A tryptophan on a strand of Toxin YoeB marks the site this nanobody addresses, along with two phenylalanines, a leucine and a lysine-rich loop. All structures here are computed, as is the direction of every change in binding, and no measurement confirms them.

Target: MPRINKSSTTPRFEKSFRNLSGEIRKSAEKKIVLFESEFLHPSLKTHKLKGPLSNFWAFSITKSYRVLFRFLKSNEVIYYDIDTHDIYKK

Starting nanobody: QVQLQESGGGLVQAGGSLRLSCAVSGISVSDVIMYWYRQAPGKQRELVAIIPEPDVIYYADSAKGRFTISRDNTKNTVYLQMDNLKPEDTAVYYCNARDRSTDYWGQGTQVTVSS

Predicted structure:
């Protein structure tokens, strides 16, 4: 199973994460743990973005919330943001 | 309609090399996660390699150091270079494209390694 051994965040991600409701934040924490242990797990729907964000990837936390990220190396990612569909706008 | 077609399989003596190709149409290899799997008779399909980005690559332990996955976005093709082949590498090799929750599979190419 491919795993993420090292992760970092941006100031945007940190701010967005702090602003999540307690319920969504708990879901985000659980999904990030799953993502780092098994980033290809079907429930995450991990995918590369198209258009203006084509250098980024996303995975699902809930039906509406996504984490925006990039690969830095094979086992390393940086989390850019966490938000609803607005994440794809900026 | 997404279509994946593997080629490059065949019969090779132990210690030899083969290069598999997976030609993809209907979707860009740069927009999806590309995989190689293999399945020997009577065994479960097993992961061989994954290439989410040209420079982000994962190998199963059985493939590390002997196999190299790569892709060519201009040809929309993914490759598996297999070196120092062993009889236990004998299997049908499949490429797979994953777009979110949807998987697309090729028909497979047979690799047979004789001792």
């Amino acid at each position: 199973m491919p795993r993420i051994n090292k992760s970092s965040t941006t100031p945007r991600f940190e701010k967005s994460f702090r602003n999540l409701s307690g319920e969504i934040r708990k879901s985000a924490e659980k999904k990030i743990v799953l993502f780092e242990s098994e980033f290809l797990h079907p429930s995450l729907k991990t995918h590369k973005l198209k258009g203006p964000l084509s250098n980024f990837w996303a995975f699902s936390i809930t039906k509406s919330y996504r984490v925006l990220f990039r690969f830095l190396k094979s086992n390393e990612v940086i989390y850019y943001d966490i938000d609803t569909h607005d994440i794809y706008k900026k | 309609q997404v279509q994946l077609q593997e080629s490059g399989g065949g019969l090779v003596q132990a210690g030899g090399s083969l290069r598999l190709s997976c030609a993809v149409s209907g979707i860009s290899v740069s927009d999806v996660i590309m995989y190689w799997y293999r399945q020997a008779p009577g065994k479960q399909r097993e992961l061989v390699a994954i290439i989410p980005e040209p420079d982000v690559i994962y190998y199963a332990d059985s493939a590390k150091g002997r196999f190299t996955i790569s892709r060519d976005n201009t040809k929309n093709t993914v490759y598996l270079q297999m070196d120092n082949l062993k009889p236990e590498d004998t299997a049908v090799y499949y490429c797979n494209a994953r777009d979110r929750s949807t998987d697309y599979w090729g028909q497979g190419t047979q690799v047979t390694v004789s001792s």

Numbering is sequential along each chain and follows no antibody scheme. At the start, the binder's CDR2 lies against target W57, F71 and S74, CDR1 reaches target L40, W57 and K50, and CDR3 meets target L40 and H47. Each variant is made from the best design so far, called the parent.

## Variant 1: V56→T

Versus the parent, the V56→T variant is probably the weaker binder. In CDR2, V56 rests against target F71 and S74, while the variant cannot be placed reliably. Threonine has a similar shape but trades a methyl for a hydroxyl, which may suit the phenylalanine less well. The parent stays.

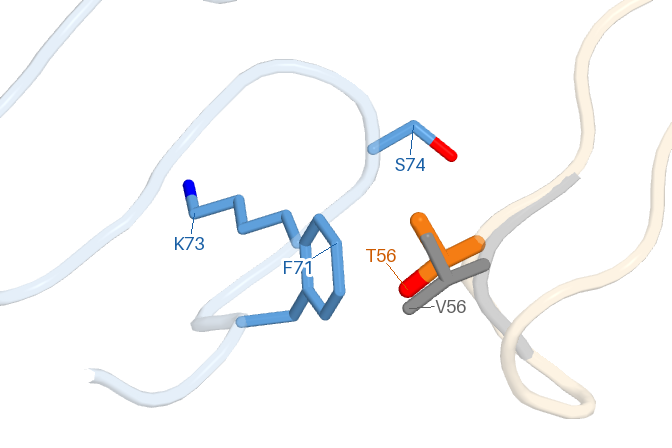
V56→T near target F71, K73 and S74, with the old side chain gray, the new one orange and target residues blue. Here and below, any dashes link polar atoms that lie close in one sampled model; the discussion ignores those that don't recur across predictions.

## Variant 2: R100→K/S101→E

With R100→K/S101→E, the binder is predicted to hold the target more firmly. In CDR3, K100 still touches target H47 but loses the arginine's hydrogen bond. Where S101 only grazes target K45, E101 lies against it and forms a salt bridge. Binder S30 also gains a backbone hydrogen bond to target K48. The new charge pair is a plausible contributor, though this variant cannot separate the changes. Both carry forward.

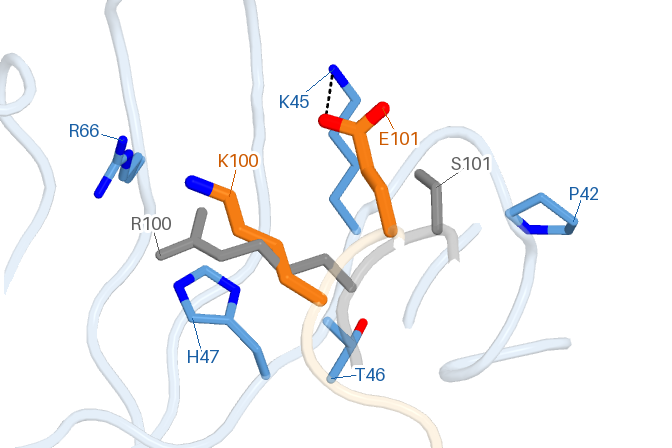
R100→K/S101→E with target K45, T46 and H47.

## Variant 3: Y58→V

The Y58→V variant's modelled binding falls far below the parent's. In CDR2, Y58 covers target P2 and F39 and hydrogen-bonds to the backbone of target N75. The variant has no dependable pose, perhaps because valine is too short and has no polar group to offer. Y58 stays.

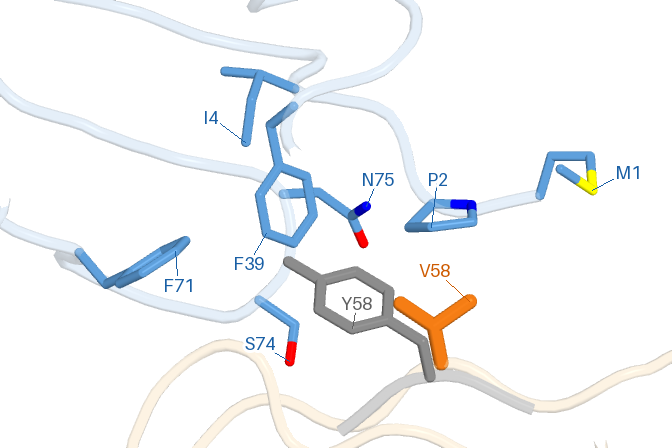
Y58→V laid onto the parent's pose, with target P2, F39, S74 and N75.

## Variant 4: I57→Y/K100→Y

Against the parent, I57→Y/K100→Y is probably a much weaker binder. In CDR2, I57 makes a backbone hydrogen bond to target S74, while binder K100 leans on target H47. With two bulky rings added, the binding position becomes uncertain, and either could be responsible. Neither is kept.

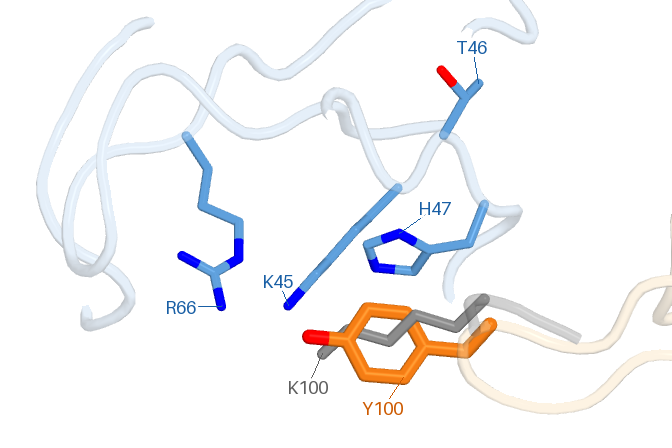
K100→Y with target K45, H47 and R66.

## Variant 5: P52→L

With P52→L, the binder is expected to grip the target far more firmly. P52 in CDR2 contacts target W57 and F71, and leucine keeps both while also reaching target F39. The longer nonpolar side chain seems to fill this aromatic patch more completely. This variant becomes the parent.

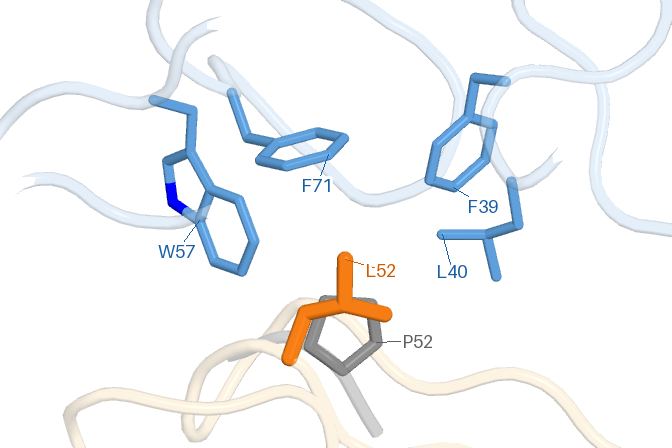
P52→L with target F39, L40, W57 and F71.

## Variant 6: D99→P

In predicted binding, the D99→P variant badly underperforms the parent. D99 in CDR3 forms a salt bridge with target K50, whereas proline merely brushes target H47. Losing the charge pair is the likely cost, and proline may also constrain the loop. D99 stays.

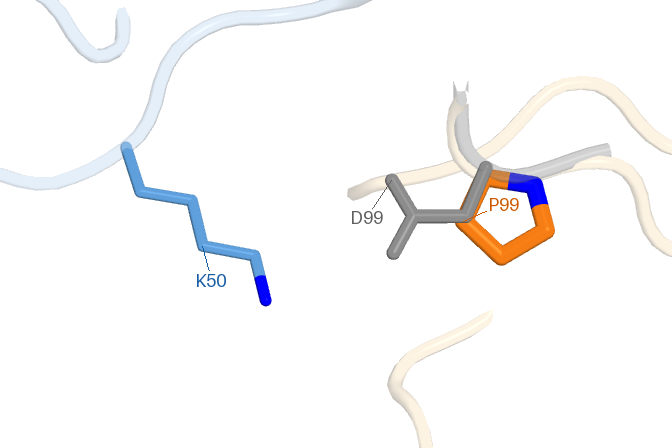
D99→P with target K50.

## Variant 7: S30→E/K100→G

Versus the parent, S30→E/K100→G is probably the weaker binder. Position 30 in CDR1 keeps its backbone hydrogen bond to target K48, but G100 gives up nearly all the lysine's contact with target H47. That loss or a floppier CDR3 could explain the result, although E30 may share the blame. Both changes are dropped.

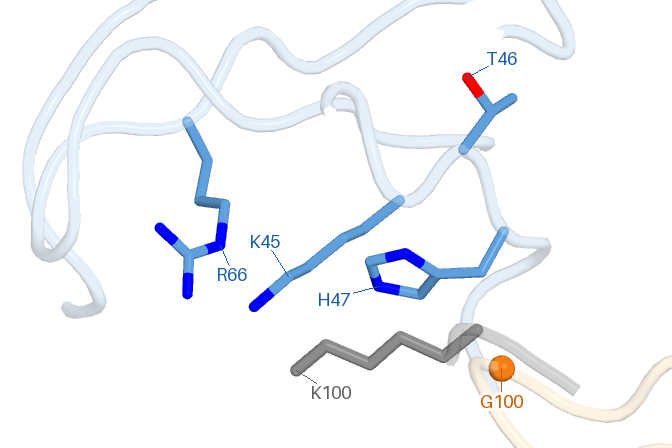
K100→G with target K45, T46 and H47.

## Variant 8: D31→E/D99→G

With D31→E/D99→G, the binder is predicted to hold the target less firmly. In CDR1, D31 touches target K50, and the longer E31 adds a salt bridge to it. Meanwhile G99 loses the aspartate's bridge to that same lysine and finds no lasting contact. A bridge from CDR1 apparently does not make up for the change in CDR3, and the parent stands.

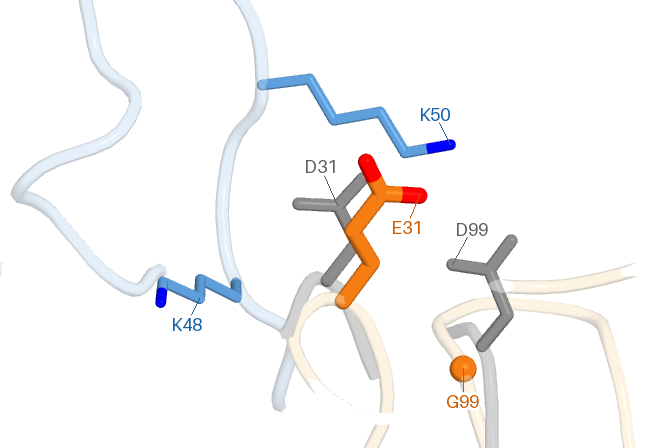
D31→E/D99→G with target K48 and K50.

## Variant 9: E101→Q

The E101→Q variant's computed binding trails the parent's by a wide margin. Glutamine still lies against target K45, but a hydrogen bond replaces the salt bridge. Because the two side chains are nearly the same size, this points to the negative charge as what matters. E101 stays.

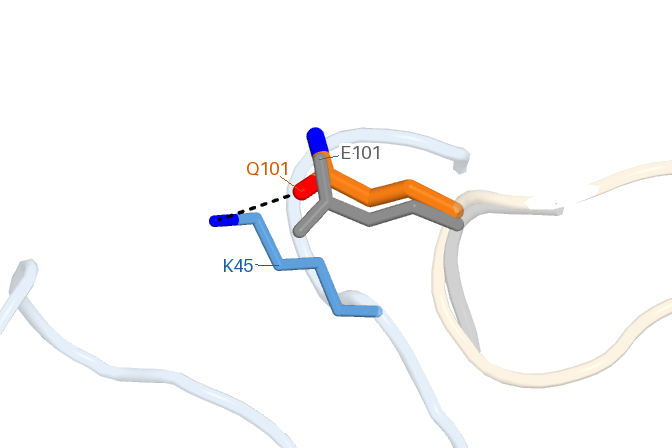
E101→Q with target K45.

## Variant 10: L52→I/Y58→F

Compared with the parent, L52→I/Y58→F is expected to bind far more weakly. I52 still meets target F39, W57 and F71, and F58 still meets target P2, F39 and S74. Without the hydroxyl, however, position 58 loses its hydrogen bond, which in this parent goes to the backbone of target S74. The bridge from binder D99 to target K50 also disappears. These polar losses may be responsible, as may isoleucine's different branching. Neither change is kept.

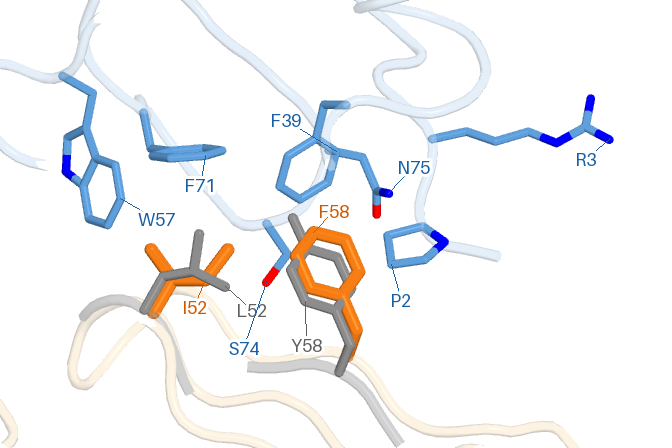
L52→I/Y58→F with target P2, F39, W57, F71 and S74.

## Variant 11: L52→Y/E53→L

With L52→Y/E53→L, the binder's modelled hold is far looser. In the parent, L52 sits on the aromatic patch, while E53 pairs with target K48 and both touches and hydrogen-bonds to target W57. The variant yields no trustworthy complex. Leucine cannot supply those polar bonds, and tyrosine may crowd the patch. The parent stays.

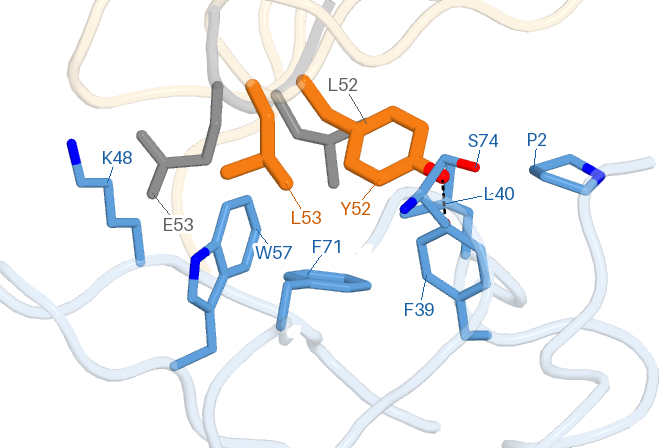
L52→Y/E53→L with target F39, K48, W57 and F71.

## Variant 12: V56→W/R98→Y

The V56→W/R98→Y variant greatly underperforms the parent in predicted binding. Binder V56 fits against target F71 and S74, and R98 in CDR3 only skims target P42 in this parent. Tryptophan may be too large for the valine's place, but with no reliable pose and two changes, the cause remains open. Both are discarded.

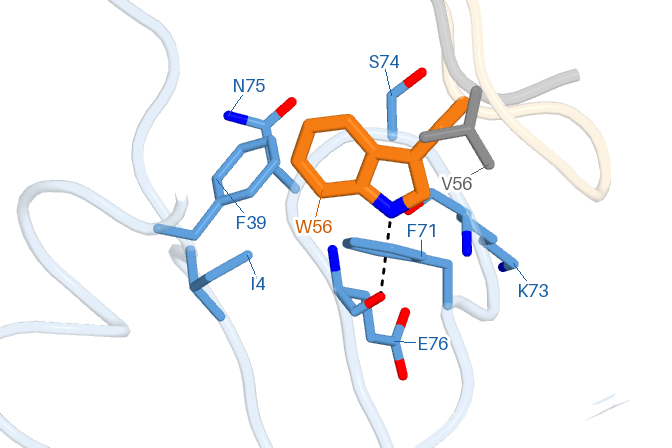
V56→W with target F39, F71, K73 and S74.

## Variant 13: Y35→F/Y58→H

Versus the parent, Y35→F/Y58→H is probably the stronger binder. F35 in CDR1 rests on target L40 as the tyrosine does. H58 preserves both the contacts with target P2, F39 and S74 and the hydrogen bond to the S74 backbone, so histidine appears able to serve as a polar ring here. The unchanged contacts do not explain the gain. Both changes carry forward.

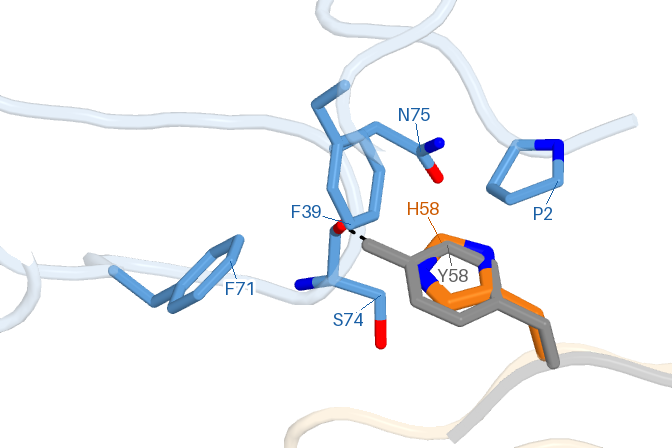
Y58→H with target P2, F39 and S74.

## Variant 14: L52→P/K100→R

With L52→P/K100→R, the binder is predicted to hold the target much less firmly. Both changes restore starting residues. R100 touches target H47 as lysine does, while P52 keeps target W57 and F71 but no longer reaches F39. Since variant 5 isolates the opposite change at 52, losing leucine is the likelier cause. The parent stays.

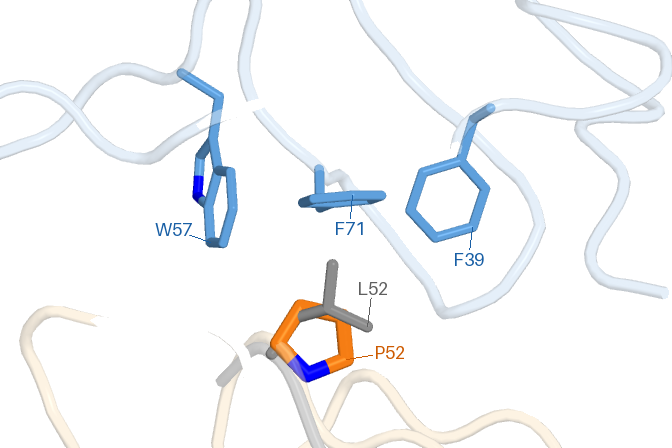
L52→P with target F39, W57 and F71.

## Variant 15: I57→L

The I57→L variant's computed binding roughly parallels the parent's. Both residues make the backbone hydrogen bond to target S74, which presumably depends little on the choice between two similar side chains. I57 is retained.

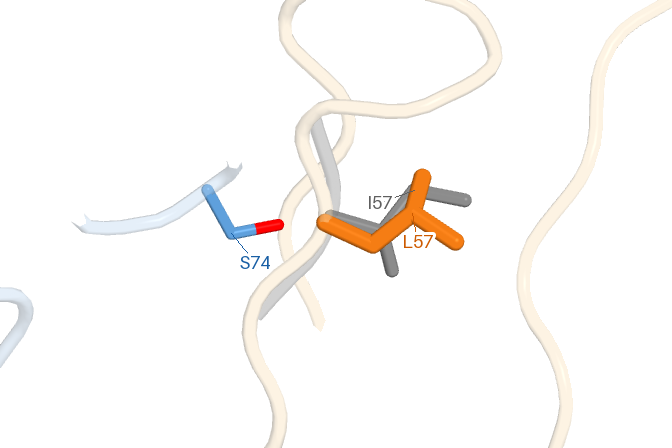
I57→L with target S74.

## Variant 16: I50→V/R98→V

Against the parent, I50→V/R98→V is probably a far weaker binder. In CDR2, position 50 shifts its contact from target P2 to L40, which binder I33 now also touches. In this parent R98 hydrogen-bonds to the backbone of target L40, whereas V98 makes no stable contact. Either shortened side chain could account for the drop, and neither is kept.

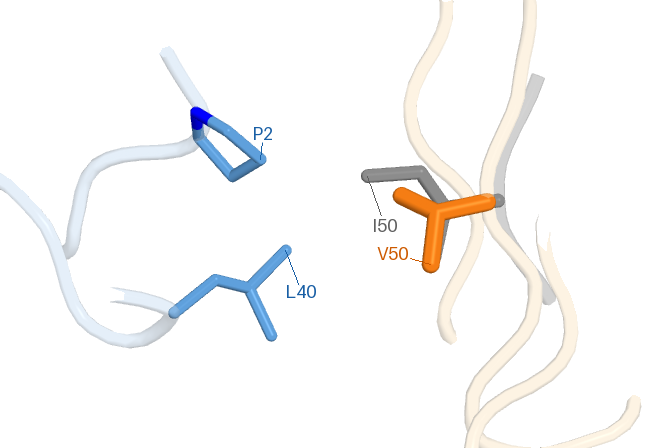
I50→V with target P2 and L40.

## Variant 17: E101→D

With E101→D, the binder is expected to hold the target about as firmly. Aspartate keeps the contact and salt bridge with target K45, and binder K100 now touches that lysine too. Taken with variant 9, this suggests that charge matters more than length at 101. The parent keeps E101.

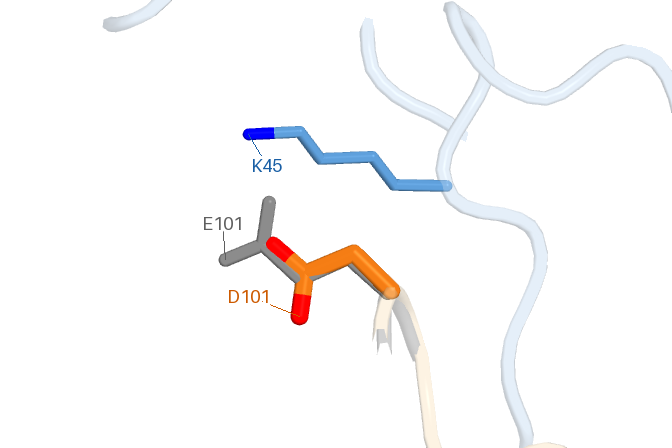
E101→D with target K45.

## The resulting design

The best design is variant 13, which carries Y35→F/P52→L/Y58→H/R100→K/S101→E. It is predicted to bind far better than the start, and its interface is modelled with confidence.

Final nanobody: QVQLQESGGGLVQAGGSLRLSCAVSGISVSDVIMFWYRQAPGKQRELVAIILEPDVIHYADSAKGRFTISRDNTKNTVYLQMDNLKPEDTAVYYCNARDKETDYWGQGTQVTVSS

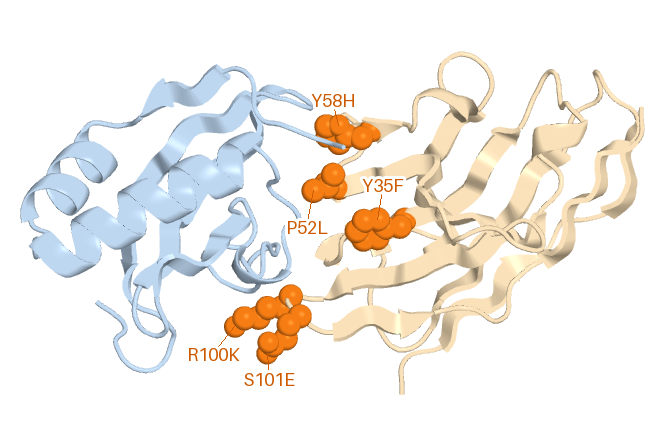
The final complex, with the target pale blue, the binder pale orange and side chains that differ from the start as orange spheres.

## What the target wants

The predictions favor a closely fitted CDR2. Leucine at binder 52, spanning target F39, W57 and F71, gives the clearest single gain. Binder 58 does best with a ring that covers target P2 and F39 and can hydrogen-bond to the nearby backbone, as histidine and tyrosine do. Valine is preferred to threonine at binder 56, while 57 accepts isoleucine or leucine. The best design also sets binder F35 against target L40, though its separate contribution is untested.

Along the lysine-rich loop, the predictions favor acidic partners: glutamate or aspartate at binder 101 for target K45, and aspartate at 99 for target K50. Binder E53, R98 and K100, which meet target K48, the L40 backbone and H47 respectively, also look worth keeping, although that evidence comes only from paired changes.

The predictions argue against removing those acids, returning to proline at binder 52, or giving up the polar ring at 58. Large aromatics at binder 52, 56, 57, 98 and 100 also call for caution, since every paired change that introduces them leaves the nanobody without a reliable place on the target.